Biochemist: Which surface does the binder cover? The target is the [ribosomal protein bS18]-alanine N-acetyltransferase from Ichthyocystis, and the binder is a small helical protein.
Target sequence: MLRFIRREDLPRLVEIDQVCHPHPCTLTQFEDLLRSGVWGVLIDLDGEILGYTLASVNVDYMDVLNIAVSPTARRSGLGILLLLALLTQAKACGCYKVMLEVRISNTNAFSLYRWAGFELVGRRYRYYYNITPSGPRNYEDALVMKCLLGEDLDL
Starting binder: NKESESEAEIKKALKKSANKALKIGKDSEDEEIIEKGKKLRKALANPNSTVDELAKELVSFVVALYKKGVISFVQLRRLLRVVLPQ

Computed backbone of the complex, before any changes:
């Protein structure tokens, strides 16, 4: 079900990212992330990769770098499972919180994070940047969310 | 026989967690909980269910319990511990 990401998985993660994110990671960007030592897990159901997450540990807190669930597997609870895996790892590493940013327009991801126990704590003006091939650049605010890791997180 | 001893032990833990979750959700009248509970019971009753099929149905059902307020986040983590990497 859940397992660690390996280099051989990266072409499949690129495919998932292309359908899930406005600015998907390239194969090279994924390779660089793995070399940097970020933590990552994916959901594998009988050889089919259905979602993944990547995070970095910054001394005493975890930063979620990416999370994606294939559209064909949405509403199966897999997004919550990935976030639960993140929280479990952060607790094991001695982190006191997990942080993430989400596009203000991404109400589905916001709801997912709220279900996983994240709370809204801030907003970053024009944080996300979109480049169109022939049009003016546009921007989108990020919502900043955190999940505090306390003793009631018995992981 | 297509099932290793390690897979048999994982299946046993999944079935234990699934039965506990089904007992918690037994009296719910929520349509999503009922539907996902039926799918989980079907997977449990099928001797040919894989580890991944059981895990998928368990996650789907337990997350539904959580989203509908039937279980706490602590209970969610404990019920799904079996599917987390160690």
């Amino acid at each position: 079900m859940l397992r660690f990401i390996r280099r051989e998985d990266l072409p499949r993660l690129v495919e998932i990212d292309q359908v899930c994110h406005p600015h998907p990671c390239t194969l090279t960007q994924f390779e660089d992330l793995l070399r940097s030592g970020v933590w990552g897990v994916l959901i594998d159901l009988d050889g089919e990769i259905l979602g993944y997450t990547l995070a970095s540990v910054n001394v005493d807190y975890m930063d979620v770098l990416n999370i994606a669930v294939s559209p064909t597997a949405r509403r199966s609870g897999l997004g919550i499972l990935l976030l639960l895996a993140l929280l479990t790892q952060a607790k094991a590493c001695g982190c006191y919180k997990v942080m993430l940013e989400v596009r203000i327009s991404n109400t589905n991801a916001f709801s997912l994070y709220r279900w996983a126990g994240f709370e809204l704590v801030g907003r970053r003006y024009r944080y996300y940047y979109n480049i169109t091939p022939s049009g003016p650049r546009n921007y989108e605010d990020a919502l900043v969310m955190k999940c505090l890791l306390g003793e009631d997180l018995d992981l | 026989n297509k099932e290793s001893e390690s897979e048999a032990e994982i299946k046993k833990a999944l079935k234990k967690s699934a039965n506990k979750a089904l007992k918690i959700g037994k009296d719910s009248e929520d349509e999503e909980i009922i539907e996902k509970g039926k799918k989980l019971r079907k997977a449990l009753a099928n001797p040919n269910s894989t580890v991944d099929e059981l895990a998928k149905e368990l996650v789907s059902f337990v997350v539904a319990l959580y989203k509908k307020g039937v279980i706490s986040f602590v209970q969610l983590r404990r019920l799904l511990r079996v599917v987390l990497p160690q």

Structural biologist: It covers a mostly greasy surface with a polar rim. On the target, M1, L2 and L45 lie on strands beside the acidic D44 and D46. The loop from R75 to G77 leads into a helix presenting I80, L81, L84 and T88, and W115 sits on another helix. The binder's helix 3 faces the strands, the loop and W115, while helix 4 and the tail after it cover the leucine-rich helix. All of this is computed: nobody has made or tested any of these binders, and both the structures and the effects on binding are predictions.

Biochemist: The first round is L to F at position 84. That binder leucine is in the tail, packed against the target's L84, A85 and T88. How does phenylalanine do?

Structural biologist: It ranks far lower than the starting design, which remains the current lead. The model no longer settles on a docked arrangement, so there are no new contacts to read. Perhaps the larger ring is too big for a space that leucine fills.

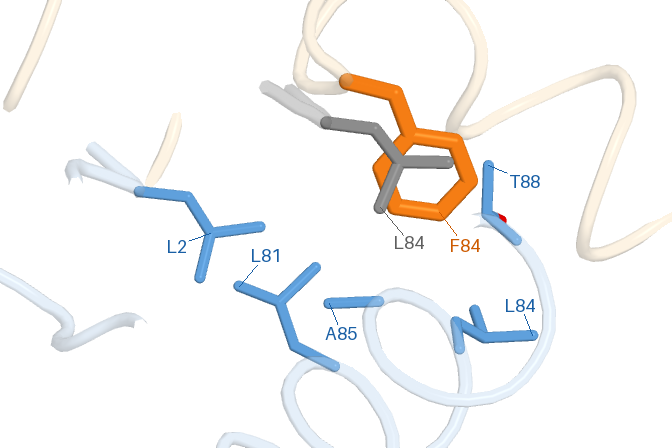
Close-up of L to F at position 84, with the old side chain gray, the new one orange and the target's L2, L81, L84, A85 and T88 blue. In every panel, a dashed line is a polar contact in that particular model; the discussion ignores those that don't recur across predictions.

Biochemist: Next come three substitutions together: D to N at 52, S to Q at 60 and V to S at 83. On helix 3, the D52 side chain hydrogen-bonds to the backbone of the target's M1 and D46 and packs on L45 and D46, despite the like charges of D44 and D46. S60 grazes S76, and V83, on helix 4, grazes L2 and L81.

Structural biologist: The trio underperforms the current lead in silico by a wide margin, so the lead stands. Its docking is too uncertain to show what replaces the old contacts. Losing the charge at 52 is one possible cause, but nothing here separates the three.

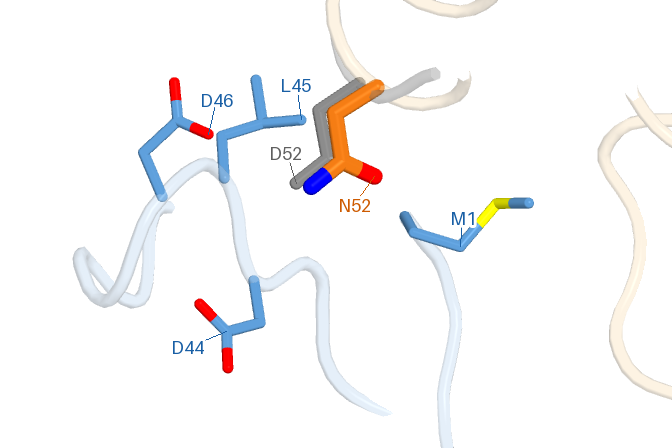
Close-up of D to N at position 52, near the target's M1, D44, L45 and D46.

Biochemist: Another trio: D to I at 52, R to H at 77 and R to Y at 78. D52 is as before. On helix 4, R77 lies along the target's L84, L153 and L155, and R78 forms a salt bridge with D154.

Structural biologist: Again the result is far below the current lead, which is kept. No reliable interface emerges. The set gives up the hydrogen-bonding acid at 52 and the salt bridge at 78, and either loss could hurt, but the blame can't be divided.

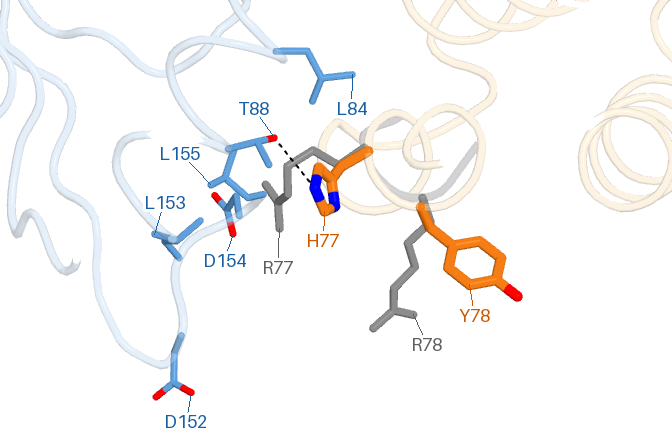
Close-up of R to H at position 77 and R to Y at position 78, near the target's L84, T88, D152, L153, D154 and L155.

Biochemist: L to E at position 80, then. This helix 4 leucine packs on the target's L84.

Structural biologist: Glutamate ranks far lower, and the current lead is unchanged. The predicted complex loses its definition. A likely reason is that a charged side chain is a poor partner for a leucine.

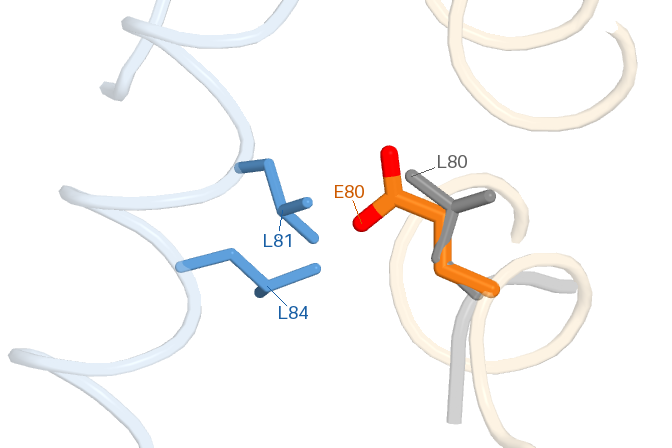
Close-up of L to E at position 80, laid onto the earlier design's pose, near the target's L81 and L84.

Biochemist: What about R to Y at position 81? Near the end of helix 4, R81 makes only slight contact with the target's D154 and L155.

Structural biologist: The two designs rank about level, and the current lead keeps its arginine. Tyrosine holds no lasting contact with the target. The arginine was probably contributing little, so there was little to lose.

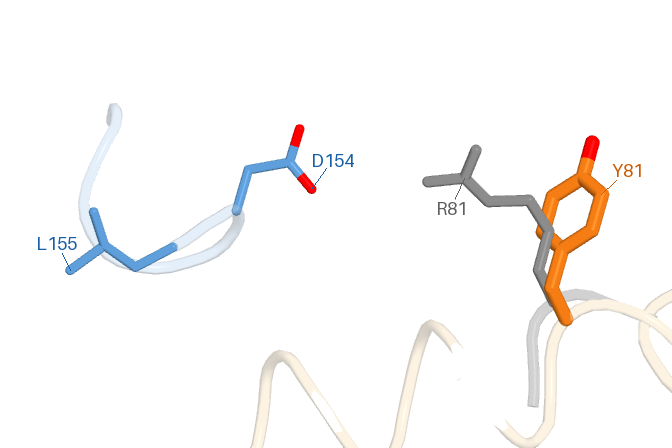
Close-up of R to Y at position 81, near the target's D154 and L155.

Biochemist: Now R to Y at position 77, on its own. The arginine runs along the target's L84, L153 and L155.

Structural biologist: This one outperforms the current lead in silico and is carried forward. Y77 packs on the target's L84 and L155, and the binder's P85 now also meets F4. An aromatic ring probably suits these leucines better than a charged chain does.

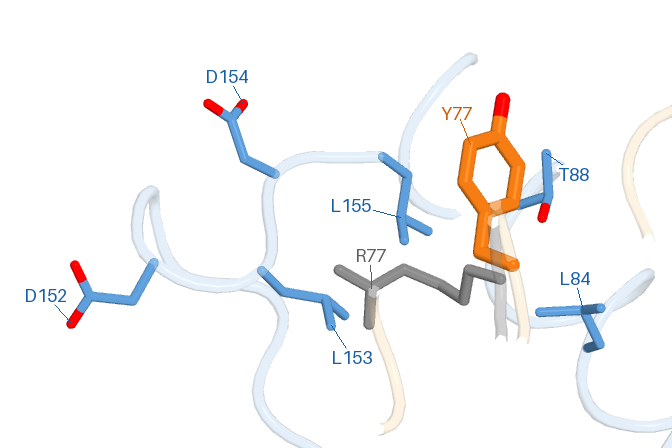
Close-up of R to Y at position 77, near the target's L84, T88, D152, L153, D154 and L155.

Biochemist: K to L at position 67 follows. This helix 3 lysine lies against the target's W115.

Structural biologist: Leucine ranks lower, so K67 stays in the current lead. L67 still packs on W115 and adds I80, yet elsewhere K36 loses its hydrogen bond to the backbone of R75 and V59 loses M1. My inference is that the added greasy contact doesn't repay the loss of lysine's charge beside the tryptophan.

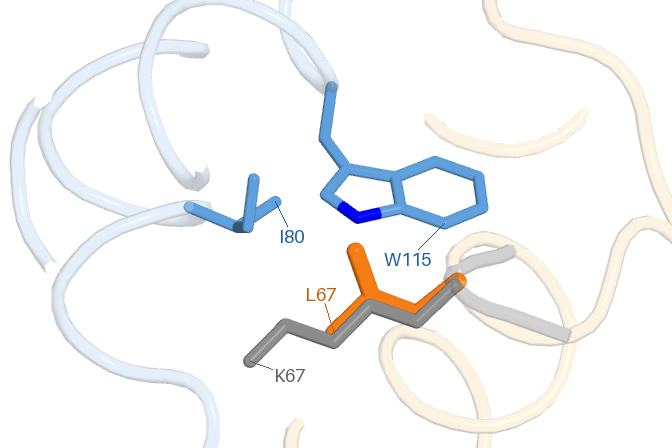
Close-up of K to L at position 67, near the target's I80 and W115.

Biochemist: Y to F at position 77 removes only a hydroxyl from the new tyrosine, which sits on the target's L84 and L155.

Structural biologist: Phenylalanine underperforms the current lead in silico, and Y77 is retained. F77 keeps both leucines and gains T88, so the contacts don't explain the drop.

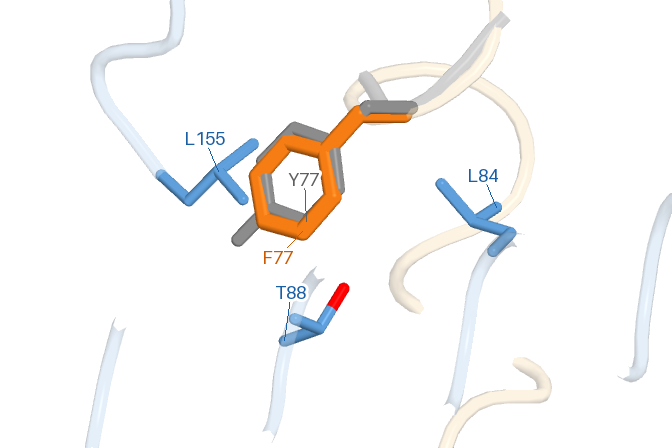
Close-up of Y to F at position 77, near the target's L84, T88 and L155.

Biochemist: Back to position 52, with D to F alone. In the current lead, D52 hydrogen-bonds to the backbone of D46 and packs on L45 and D46, with the acids D44 and D46 close by.

Structural biologist: The outcome is far lower, and D52 stays. No trustworthy placement is predicted for F52. Phenylalanine cannot replace the aspartate's hydrogen bond, which is the likeliest problem.

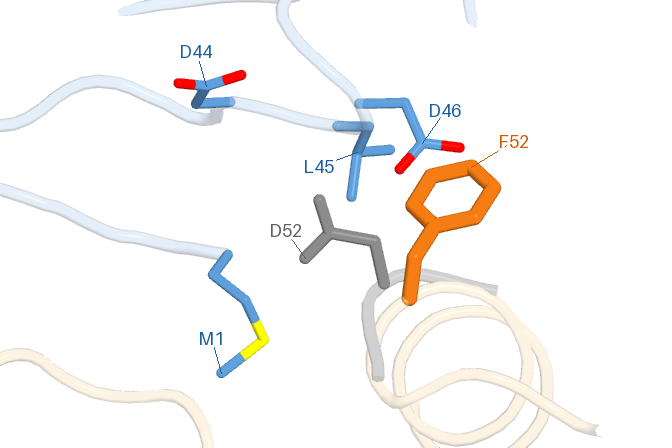
Close-up of D to F at position 52, near the target's M1, D44, L45 and D46.

Biochemist: D to E at the same position keeps the negative charge and lengthens the side chain. The old contacts are those just described.

Structural biologist: Even so, it ranks far below the current lead, which does not change. E52 still packs on L45, but the hydrogen bond to D46 is gone. So are K36's bond to the R75 backbone and V59's contact with M1. Length seems to matter here as well as charge.

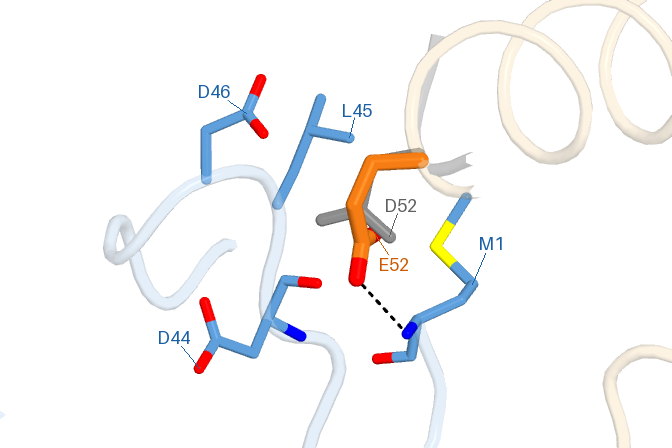
Close-up of D to E at position 52, near the target's M1, D44, L45 and D46.

Biochemist: Three substitutions together: E to K at 29, K to Y at 56 and V to L at 83. E29, in a loop, has no steady contact. K56, on helix 3, packs on the target's L45, and V83 packs on L81.

Structural biologist: The combination ranks higher and becomes the current lead, with all three carried forward. Y56 reaches L45, S76 and L78, while K29 touches nothing steadily and L83 only brushes M1, L2 and L81. T50 gains a hydrogen bond to D46, and V59 trades M1 for G77. The broader contact of the aromatic Y56 may well help, but the round doesn't isolate it.

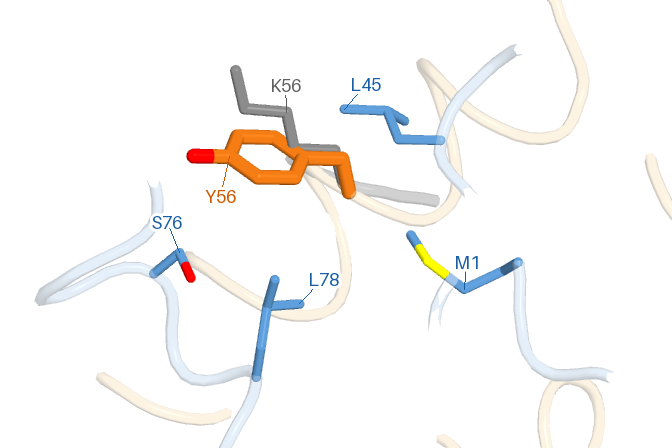
Close-up of K to Y at position 56, near the target's M1, L45, S76 and L78.

Biochemist: Position 67 again, K to F this time. The lysine still packs on W115.

Structural biologist: Phenylalanine falls far behind the current lead, so the lysine remains. F67 packs on both I80 and W115. As with leucine, extra greasy contact apparently fails to make up for the missing charge.

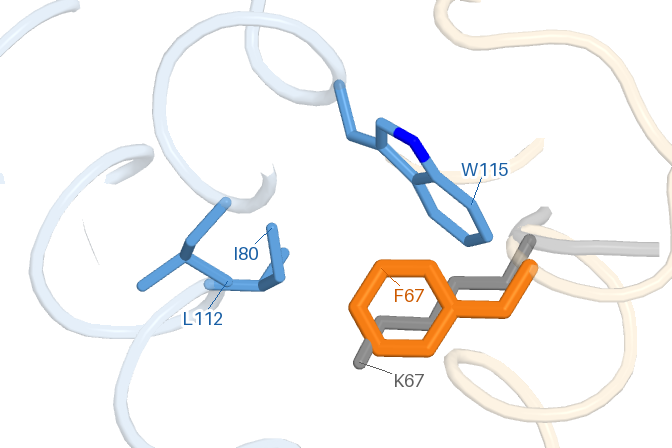
Close-up of K to F at position 67, near the target's I80, L112 and W115.

Biochemist: L to E at position 76 is next. On helix 4, this leucine lightly touches the target's I80 and L84.

Structural biologist: It ranks far lower, and L76 is kept. The model can't place this variant with any confidence. Putting a charge against two greasy residues is the probable fault.

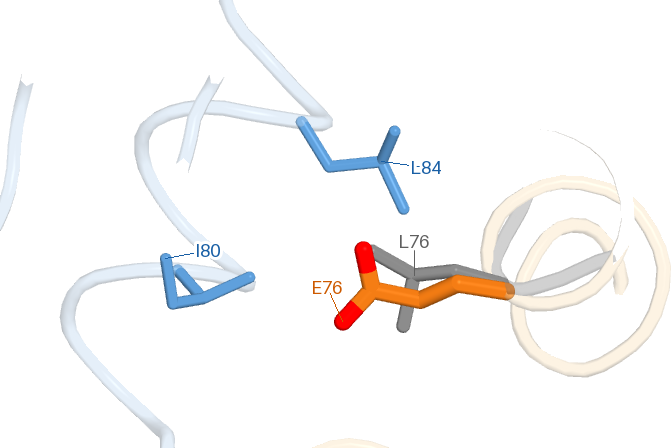
Close-up of L to E at position 76, laid onto the earlier design's pose, near the target's I80 and L84.

Biochemist: And E to Q at position 53? This helix 3 glutamate sits close to the target's D46, two negative charges near each other.

Structural biologist: Glutamine outperforms the current lead in silico and takes its place. Q53 itself makes only light contact with L45 and D46. Elsewhere, the binder's L76 packs on the target's L84, L83 on L81 and P85 on A85, while D52 stops packing on D46 and Y77 on L84. Relief of the repulsion between like charges is the simplest explanation.

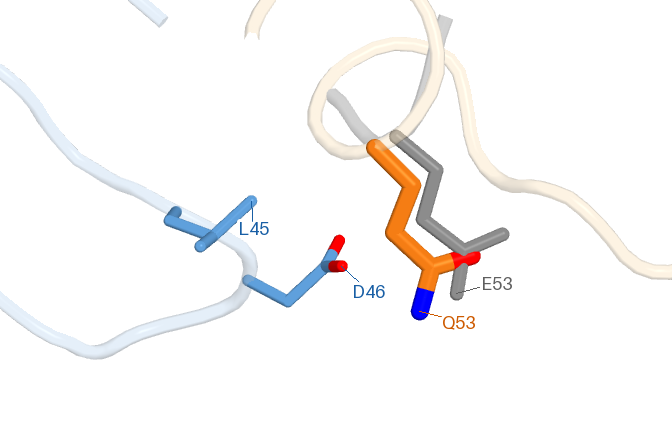
Close-up of E to Q at position 53, near the target's L45 and D46.

Biochemist: Does Y to F at position 77 behave the same in this new background? Here the tyrosine only skims T88.

Structural biologist: This time the pair come out roughly even, and the current lead keeps Y77. F77 packs on L153 and L155, but that shows no predicted benefit. The contacts don't say why.

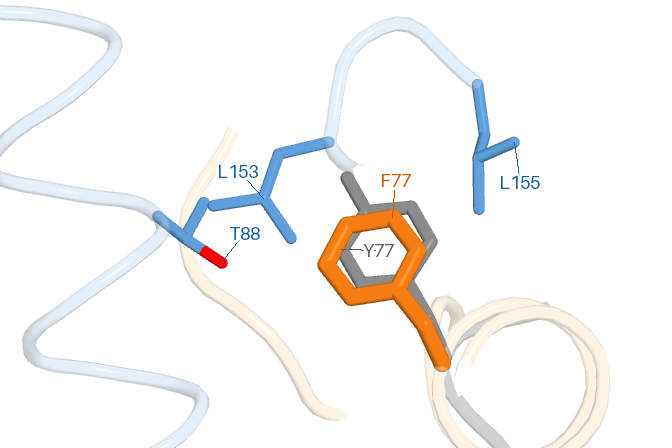
Close-up of Y to F at position 77, near the target's T88, L153 and L155.

Biochemist: V to K at position 74, on helix 4. The valine has no steady contact with the target.

Structural biologist: There is no real difference in rank, and the current lead stays as it is. K74 lightly touches D152. The charges are opposite, but so slight a contact probably adds little.

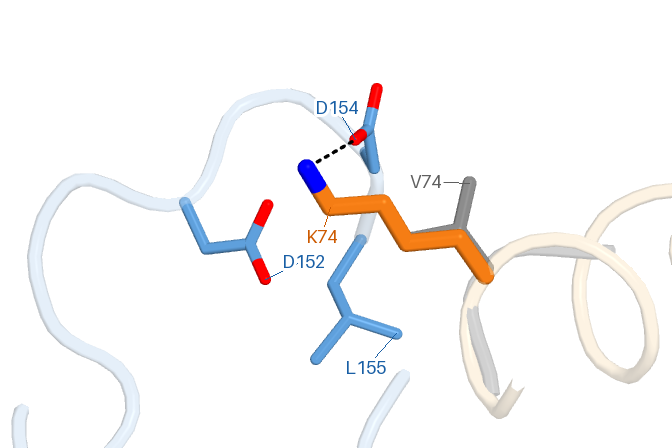
Close-up of V to K at position 74, near the target's D152, D154 and L155.

Biochemist: Which design is best overall, then?

Structural biologist: The one from the E to Q round at position 53. Relative to the start it carries E29K, E53Q, K56Y, R77Y and V83L, and it is predicted to be far better, with a confidently modelled interface.
Best design: NKESESEAEIKKALKKSANKALKIGKDSKDEEIIEKGKKLRKALANPNSTVDQLAYELVSFVVALYKKGVISFVQLYRLLRVLLPQ

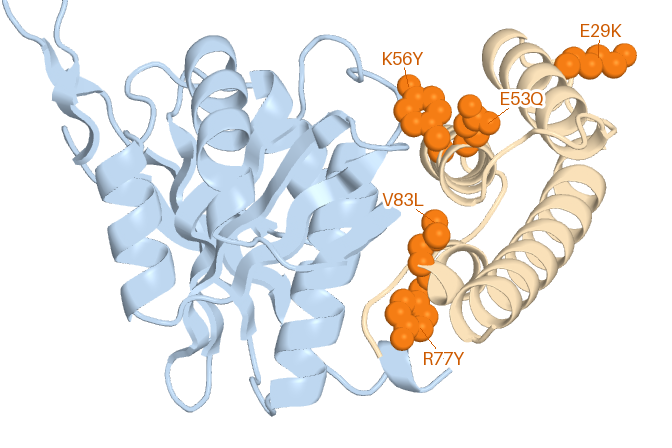
The whole complex, with the target pale blue, the binder pale orange and the side chains that differ from the start shown as orange spheres.

Biochemist: So what does this target want from a binder?

Structural biologist: Beside the target's M1 and D46, the predictions favor a short acid, D52, bonded to their backbone. Phenylalanine and glutamate each rank far lower there, and asparagine and isoleucine do so only in mixed sets. Nearby, they favor avoiding a second negative charge: neutral Q53 beats glutamate next to D46.

Over L45 and L78, an aromatic Y56 looks promising, though it arrived with two other changes. Against W115, keep the lysine at 67, since both greasy replacements lose ground despite touching more. Y66 also hydrogen-bonds to the W115 backbone, but it was never varied.

Facing the target's I80, L81 and L84, the binder needs greasy side chains at 76 and 80, where glutamate is strongly disfavored, and a leucine rather than a bulkier phenylalanine at 84. At 77, tyrosine improves on arginine, while phenylalanine is worse in one background and level in another, so the value of the hydroxyl is unsettled. Positions 74 and 81 appear tolerant of the single changes tried.

The broader lesson is that more contact is not always better: the predictions favor side chains whose charge, size and polarity suit their neighbors.